# Mutating an antibody against a YcxB-like protein

The target is a YcxB-like domain-containing protein from Cytobacillus, or possibly one domain of it. Its site consists mostly of strands and loops, where aromatic side chains mix with arginines.

Target sequence: MELIASLTYIKVVRKIDWNVQKYEEIESEIKLFDEKIIWSEDEIDIQAVFDISFRESKKKLGTLYLHTNRGVYPFYMKDVPKHFIEQYRNLIKK

Starting antibody Fv: VH: QVQLQESGPGLVKPSQTLSLTCSFSGFPFNLRYLAIGWIRQPSGKGLEWLAHILADDDKGYNPSLKSRLTISKDTSKNQVSLKITSVTAADTAVYFCARADGLYWSYDSWGQGTLVTVSS VL: DIQMTQSTSSLSASVGDRVTITCRASQSIHEMINWYQQKPGKAVKLLIYWNDELQSGVPSRFSGSGSGTDYTLTISSLQQEDFATYFCQQSLSGPLTFGQGTKLEIK

Co-folded model of the target and the binder:
């Protein structure tokens, strides 16, 4: 598999420290390969992805959406994912 | 014009298999994100999604009913079928077929519905 | 499974009123919500998809908004033909789930 593009997204994790629950934001990556998209512990075949879109927010981070045959996967991110989406579009182009 | 129409038996006895057919027209069922799905509504109650089928024959089922449901299509007839085995009174409802846009999983065109009553 | 709750089952209003119908998800649904209108004897009609996108042919007096777990459908000036039952539906993950509905009745 050849890595084509990657993006940093923000993931919120729950942490218990000294019996106090708190939430931390951590950075993780979503990666576009020629046959798959991989993030964290998950992957999806390109063939299962219908489209990738992005919605900006005035109050929050923007959200990248993977639209798939199994549902929609949201990813919060600081940057507009222009290049990632362009590379995806080029990849599925025939 | 997009149209969907349900047909079914009206009355089914408990323990039998309920068979429903959705006949559709006015659009080609060939885009990979289009699906035909089944949604039911018991009298005076809300809507319950049952199953869908995409143009490439990929299928999804409501896990609470999955062992009893079978969805299939016949593209030459523009039909999608749903079977529900081992019916009980809890399966009495109006059954709708509808077209989904899989980008948003929004059901943008619905049939009028067909009432199915499960009664001994 | 994601539960969708419409806390108001019935709402009375007059023609010309601004009406707001609310829907709460059991977890964040990231604006993946659709809204439907149901009238007796008629096919269910999609009004709003993807939180705030107006379906083609739907009057602009209908609008959607919200984020996280809390979402609303608004009718800015109620018309006689708007008396119906309204359902929200989450589209984030299977099984797709609907709210129980809010019946909008003439006052």
């Amino acid at each position: 598999m050849e890595l084509i593009a990657s993006l940093t997204y923000i993931k919120v994790v729950r942490k218990i420290d000294w019996n106090v629950q708190k939430y931390e934001e951590i950075e993780s990556e979503i990666k576009l390969f020629d046959e798959k998209i991989i993030w964290s512990e998950d992957e999806i075949d390109i063939q299962a992805v219908f489209d990738i879109s992005f919605r900006e927010s005035k109050k929050k981070l923007g959200t990248l959406y993977l639209h798939t045959n199994r549902g929609v996967y949201p990813f919060y991110m600081k940057d507009v994912p222009k290049h990632f989406i362009e590379q995806y579009r080029n990849l599925i182009k025939k | 014009q997009v149209q969907l129409q349900e047909s079914g038996p009206g009355l089914v006895k408990p323990s039998q298999t309920l068979s429903l057919t959705c006949s559709f027209s006015g659009f080609p069922f060939n885009l990979r994100y289009l699906a035909i799905g089944w949604i039911r509504q018991p009298s005076g109650k809300g809507l319950e999604w049952l199953a869908h089928i995409l143009a490439d024959d990929d299928k999804g089922y409501n896990p609470s009913l999955k062992s009893r449901l079978t969805i299939s299509k016949d593209t030459s007839k523009n039909q999608v079928s749903l079977k529900i085995t081992s019916v009980t009174a809890a399966d009495t409802a109006v059954y709708f077929c509808a077209r989904a846009d899989g980008l948003y999983w929004s059901y943008d065109s619905w049939g009028q519905g067909t009432l199915v009553t499960v009664s001994s | 499974d994601i539960q969708m709750t419409q806390s108001t089952s019935s709402l009375s209003a007059s023609v010309g009123d601004r009406v707001t119908i609310t829907c709460r998800a059991s977890q964040s649904i990231h604006e993946m919500i659709n809204w439907y209108q149901q009238k007796p004897g008629k096919a269910v009609k999609l009004l709003i998809y993807w939180n705030d996108e107006l379906q083609s042919g739907v009057p602009s007096r209908f609008s959607g908004s919200g984020s996280g777990t809390d979402y609303t459908l608004t009718i800015s000036s109620l018309q006689q033909e708007d008396f119906a039952t309204y359902f929200c539906q989450q589209s984030l993950s299977g099984p797709l789930t609907f709210g129980q509905g809010t019946k909008l009745e003439i006052k």

Antibody residues carry H: for the heavy chain or L: for the light, and target residues have no prefix. Numbering runs sequentially along each chain rather than following an antibody scheme. Each variant is built on and compared with the incumbent, the best design so far. All structures and binding effects here are model predictions, not experimental findings.

1. Does predicted binding survive arginine in place of L:Ser28? Yes, about intact. Both side chains only graze Tyr76 from CDR-L1, so the longer, charged one adds no evident interaction. L:Leu92 loses its contact with Pro74, and the incumbent stays.

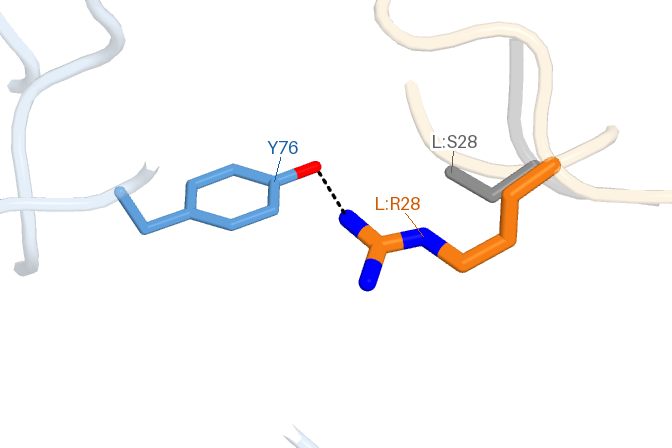
Arginine in place of L:Ser28 near Tyr76, with the old side chain gray, the new one orange and target residues blue. In every panel, a dashed line is a polar contact in that particular model; a bond that most other predictions lack is treated as absent in the text.

2. Is predicted binding preserved, improved or reduced with valine in place of H:Tyr33 and leucine in place of L:Trp50? Reduced. In the incumbent, the CDR-H1 tyrosine rests against Phe50, while the CDR-L2 tryptophan covers Arg55 and Tyr65. Smaller aliphatic groups may replace those flat rings poorly, but the variant cannot be placed reliably on the target, and neither mutation can be blamed alone.

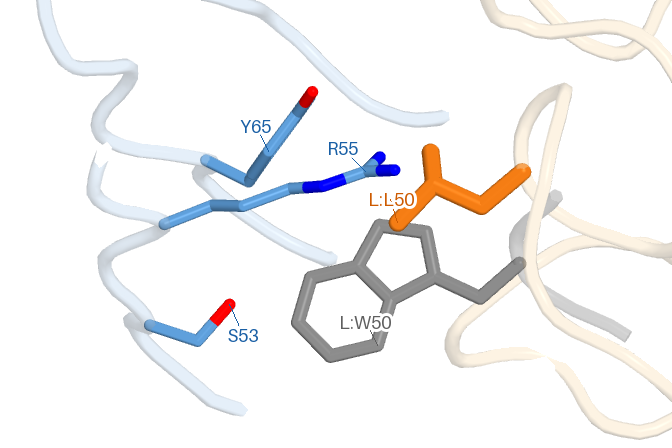
Leucine in place of L:Trp50, with Ser53, Arg55 and Tyr65.

3. Do methionine in place of H:Arg32 and asparagine in place of H:Leu103 weaken or strengthen the modelled association? They weaken it greatly, leaving its geometry uncertain. The CDR-H1 arginine hydrogen-bonds to the backbone of Gln47 and Val49 and leans on Phe50, while the CDR-H3 leucine lies against Phe50 and His67. Methionine cannot donate those bonds, and polar asparagine may suit the rings less well.

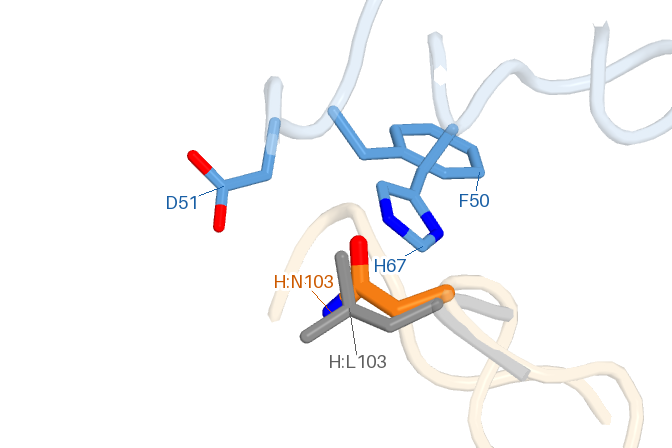
Asparagine in place of H:Leu103, overlaid on the incumbent's pose beside Phe50, Asp51 and His67.

4. Is tyrosine in place of both L:Trp50 and L:Asp52 predicted to be affinity-enhancing, affinity-reducing or affinity-neutral? Affinity-reducing. In CDR-L2, L:Tyr50 still covers Arg55 and Tyr65, but the backbone hydrogen bond to Arg55 is gone. L:Tyr52 gives up a salt bridge to the same arginine and finds no lasting partner. A looser hold on Arg55 is the likely cost.

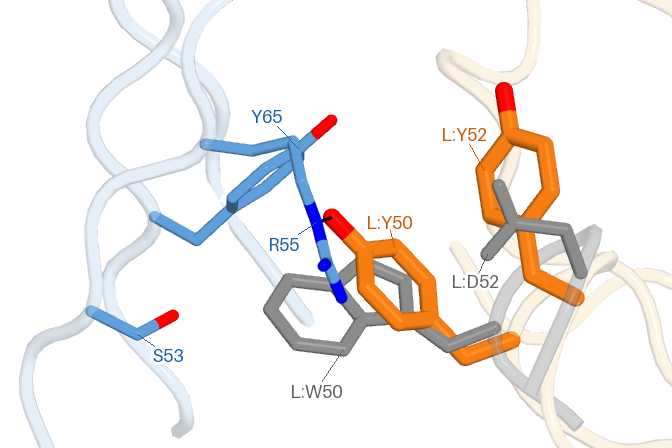
Tyrosines in place of L:Trp50 and L:Asp52, with Ser53, Arg55 and Tyr65.

5. Aspartate in place of L:Glu31 and phenylalanine in place of L:Gly94: keep or toss? Keep; predicted binding improves greatly, and this becomes the incumbent. The shorter CDR-L1 acid retains the salt bridge to Arg55. In CDR-L3, where glycine has no stable contact, the new ring lies against Arg70 and Gly71, and nearby L:Leu92 gains contact with Val72. Covering this target loop plausibly helps, though this variant alone cannot separate the mutations.

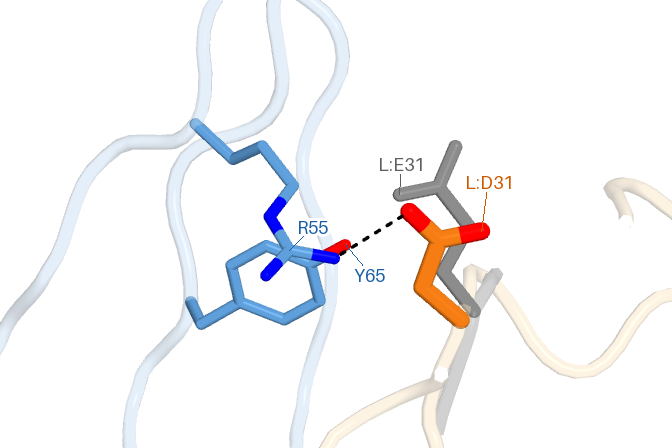
Aspartate in place of L:Glu31, with Arg55 and Tyr65.

6. Does computed binding survive phenylalanine in place of L:Met32 and arginine in place of L:Ser91? No, it weakens sharply. The flexible CDR-L1 methionine fits against Tyr65 and Val72, and the small CDR-L3 serine just brushes Val72. Two bulkier residues may crowd this patch, although there is no dependable model of the complex to confirm it.

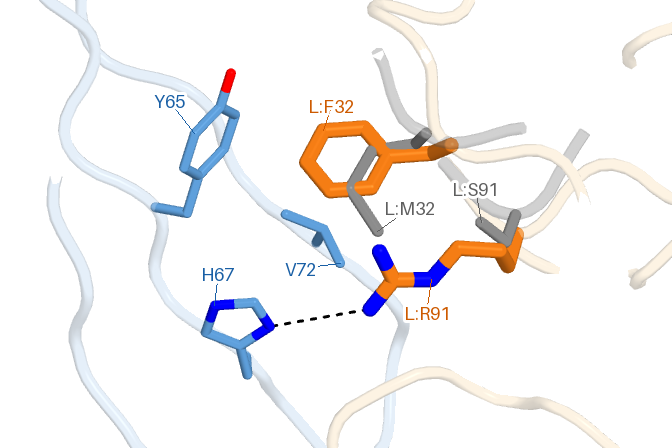
Phenylalanine in place of L:Met32 and arginine in place of L:Ser91, with Tyr65, His67 and Val72.

7. With threonine in place of H:Gly102 and tryptophan in place of L:Phe94, is predicted binding preserved, improved or reduced? Much reduced, and the antibody's placement becomes unclear. The CDR-H3 glycine skims Phe50 and Thr68, perhaps leaving no room for a branched side chain. Tryptophan may also be too large for phenylalanine's spot on Arg70 and Gly71.

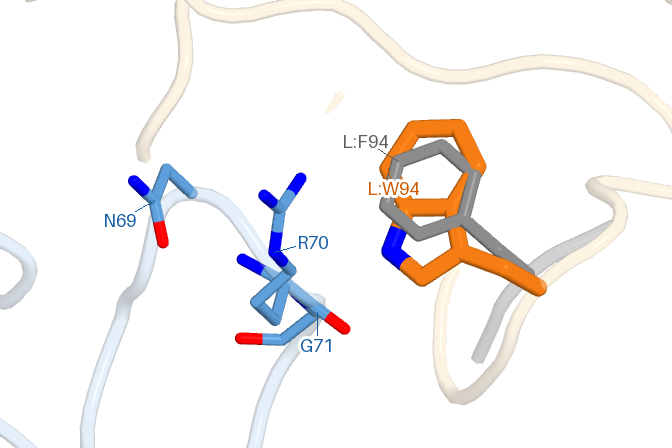
Tryptophan in place of L:Phe94, overlaid on the incumbent's pose beside Asn69, Arg70 and Gly71.

8. Do arginine in place of L:His30 and alanine in place of L:Glu53 weaken or strengthen the predicted association? They weaken it greatly. The CDR-L1 arginine keeps histidine's contacts with Tyr65, Pro74 and Tyr76 and even adds a hydrogen bond to Thr63. Alanine drops a marginal CDR-L2 contact with Arg55, and L:Leu92 no longer nestles against Val72. These contacts hardly explain so large a loss; a more positive charge near Arg55 may contribute.

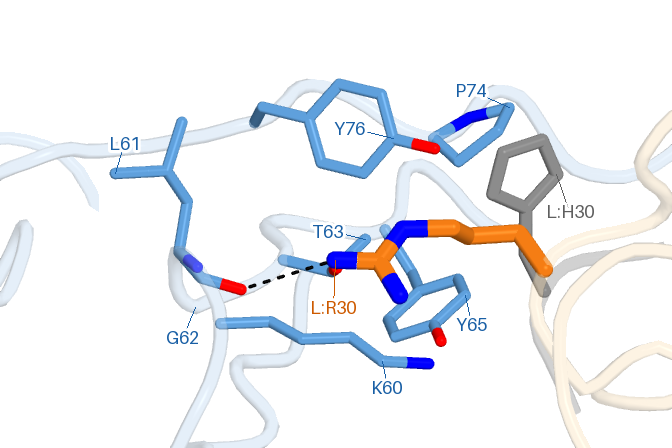
Arginine in place of L:His30, with target residues including Thr63, Tyr65, Pro74 and Tyr76.

9. How do phenylalanine in place of H:Leu103 and glycine in place of L:Asp52 rate for predicted affinity: enhancing, reducing or neutral? Strongly reducing. The ring keeps His67 but trades Phe50 for charged Asp51, probably a poorer partner, while glycine removes a salt bridge to Arg55. Among other rearrangements, L:Trp50 shifts its packing from Arg55 to His67 and Val72, and H:Tyr104 loses His67. Either mutation could be responsible.

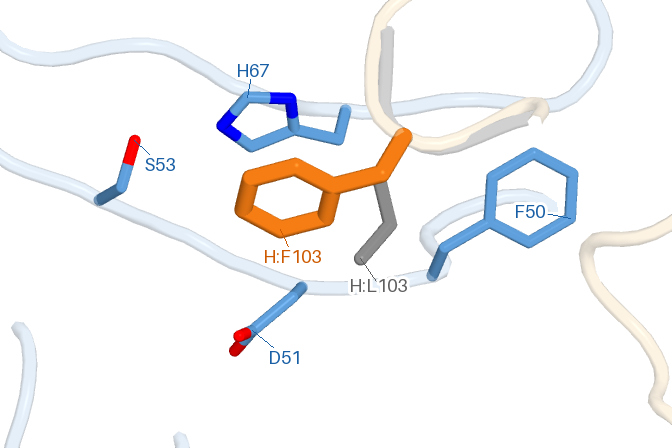
Phenylalanine in place of H:Leu103, with Phe50, Asp51, Ser53 and His67.

10. Aspartate in place of H:Tyr33: keep or toss? Toss; predicted binding is far worse, and no trustworthy bound arrangement emerges. This single mutation isolates the tyrosine that rests on Phe50. A short, charged side chain probably leaves that hydrophobic ring poorly covered and is itself costly to bury.

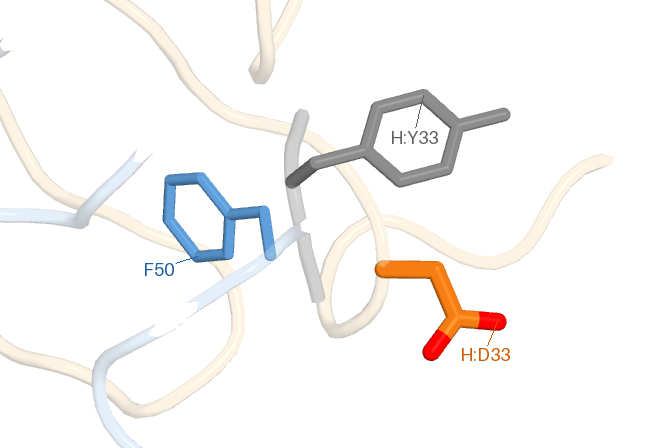
Aspartate in place of H:Tyr33, overlaid on the incumbent's pose beside Phe50.

11. Does modelled binding survive valine in place of H:Ala100? Yes, and it improves, so valine joins the incumbent. Neither residue makes a persistent target contact from this CDR-H3 position, and H:Leu103 actually loses its packing against His67. The contacts do not explain the gain, though valine might support the loop from within.

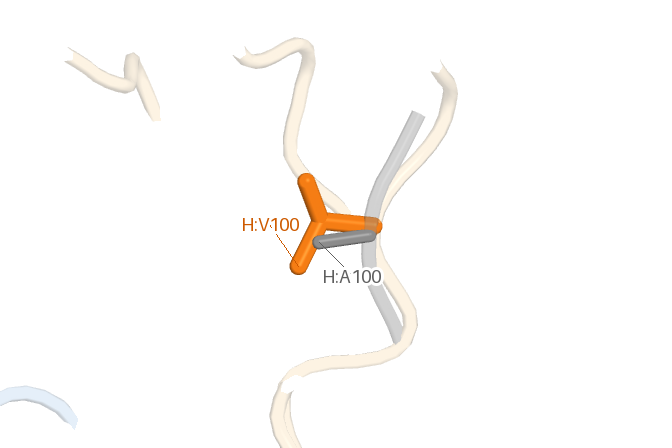
Valine in place of H:Ala100, with no target residue close enough to draw.

12. Is computed binding preserved, improved or reduced with threonine in place of H:Asn30 and leucine in place of L:Met32? Roughly preserved, so the incumbent stays. Neither asparagine nor threonine engages the target from CDR-H1, and leucine, hydrophobic and close to methionine in size, still meets Tyr65 and Val72. L:Leu92 loses its hold on Val72, and contact with Gly71 passes from L:Phe94 to H:Trp105, with little net effect.

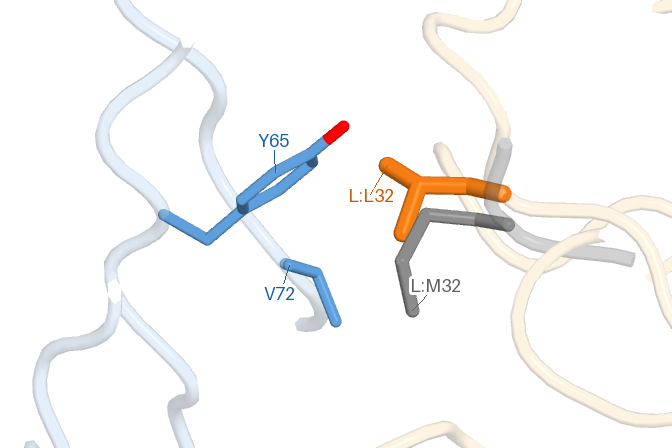
Leucine in place of L:Met32, with Tyr65 and Val72.

13. Does glutamate in place of L:Asp31 weaken or strengthen the predicted association? Neither to any clear degree, and the incumbent keeps aspartate. Both acids form the salt bridge to Arg55, so their length seems unimportant. Because this reverses one mutation of variant 5, it points to L:Phe94 as the main source of that gain.

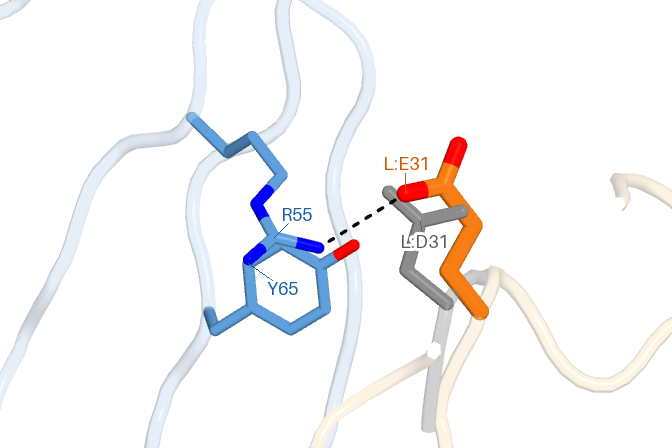
Glutamate in place of L:Asp31, with Arg55 and Tyr65.

14. Are asparagine in place of H:Asp58 and glutamate in place of H:Gly102 expected to enhance affinity, reduce it or leave it alone? To reduce it greatly. The neutral amide cannot reproduce the CDR-H2 salt bridge to Arg70, and glutamate puts bulk and charge where glycine approaches Phe50 and Thr68. Either could hurt, but the modelled complex is too uncertain to tell.

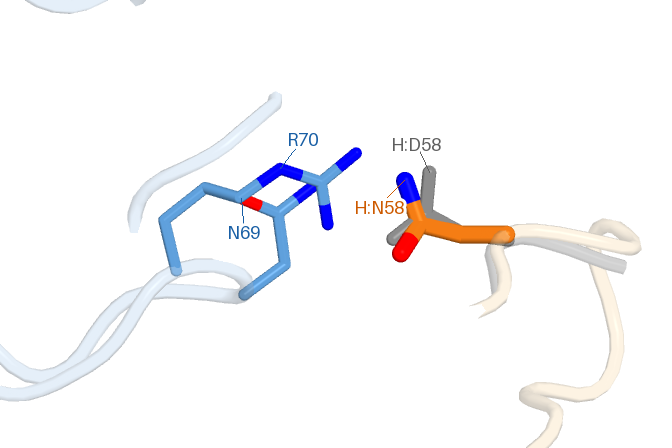
Asparagine in place of H:Asp58, overlaid on the incumbent's pose beside Asn69 and Arg70.

15. Histidine in place of L:Trp50 and glycine in place of L:Ser91: keep or toss? Keep; predicted binding improves, and both enter the incumbent. Histidine preserves tryptophan's contacts and adds hydrogen bonds to Arg55 and Tyr65, while glycine, like serine, only brushes Val72. H:Leu103 regains its packing against His67 and loses Phe50. A ring that both packs and hydrogen-bonds is a plausible reason, but glycine may share the credit.

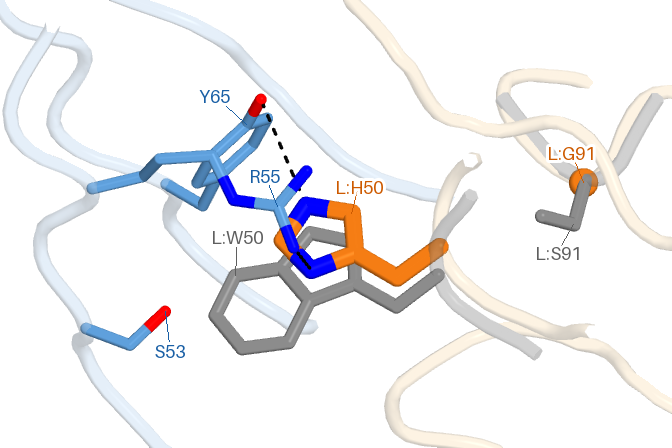
Histidine in place of L:Trp50 and glycine in place of L:Ser91, with Ser53, Arg55 and Tyr65.

Variant 15 is the best design overall, carrying H:Val100, L:Asp31, L:His50, L:Gly91 and L:Phe94. Its predicted binding is far better than that of the starting design, and its interface is modelled with confidence.

Final sequence: VH: QVQLQESGPGLVKPSQTLSLTCSFSGFPFNLRYLAIGWIRQPSGKGLEWLAHILADDDKGYNPSLKSRLTISKDTSKNQVSLKITSVTAADTAVYFCARVDGLYWSYDSWGQGTLVTVSS VL: DIQMTQSTSSLSASVGDRVTITCRASQSIHDMINWYQQKPGKAVKLLIYHNDELQSGVPSRFSGSGSGTDYTLTISSLQQEDFATYFCQQGLSFPLTFGQGTKLEIK

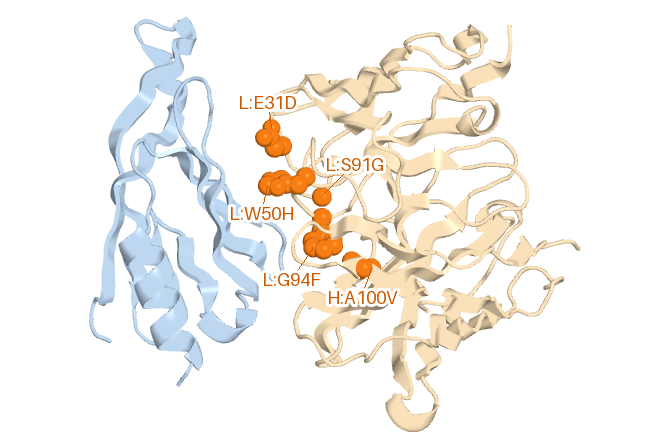
The final complex, with the target pale blue, the antibody pale orange and side chains that differ from the start as orange spheres.

So what does this target want? On the heavy chain, the predictions favor hydrophobic cover for Phe50 from H:Tyr33 and H:Leu54, and for His67 from H:Leu103 and H:Tyr104. H:Arg32 and H:Trp105 add hydrogen bonds to the target's backbone, and H:Val100 appears to help indirectly.

On the light chain, they favor acids around Arg55, at L:31, L:52 and L:53, with either length serving at L:31. They also favor histidine at L:30 against Pro74 and Tyr76, methionine or leucine at L:32 against Tyr65 and Val72, histidine at L:50 paired with glycine at L:91, and phenylalanine at L:94 over Arg70 and Gly71.

The clearest thing to avoid is aspartate at H:33, beside Phe50. Paired mutations give more tentative warnings against removing the acid at L:52, replacing the leucine at H:103, and adding bulk at H:102 or L:91.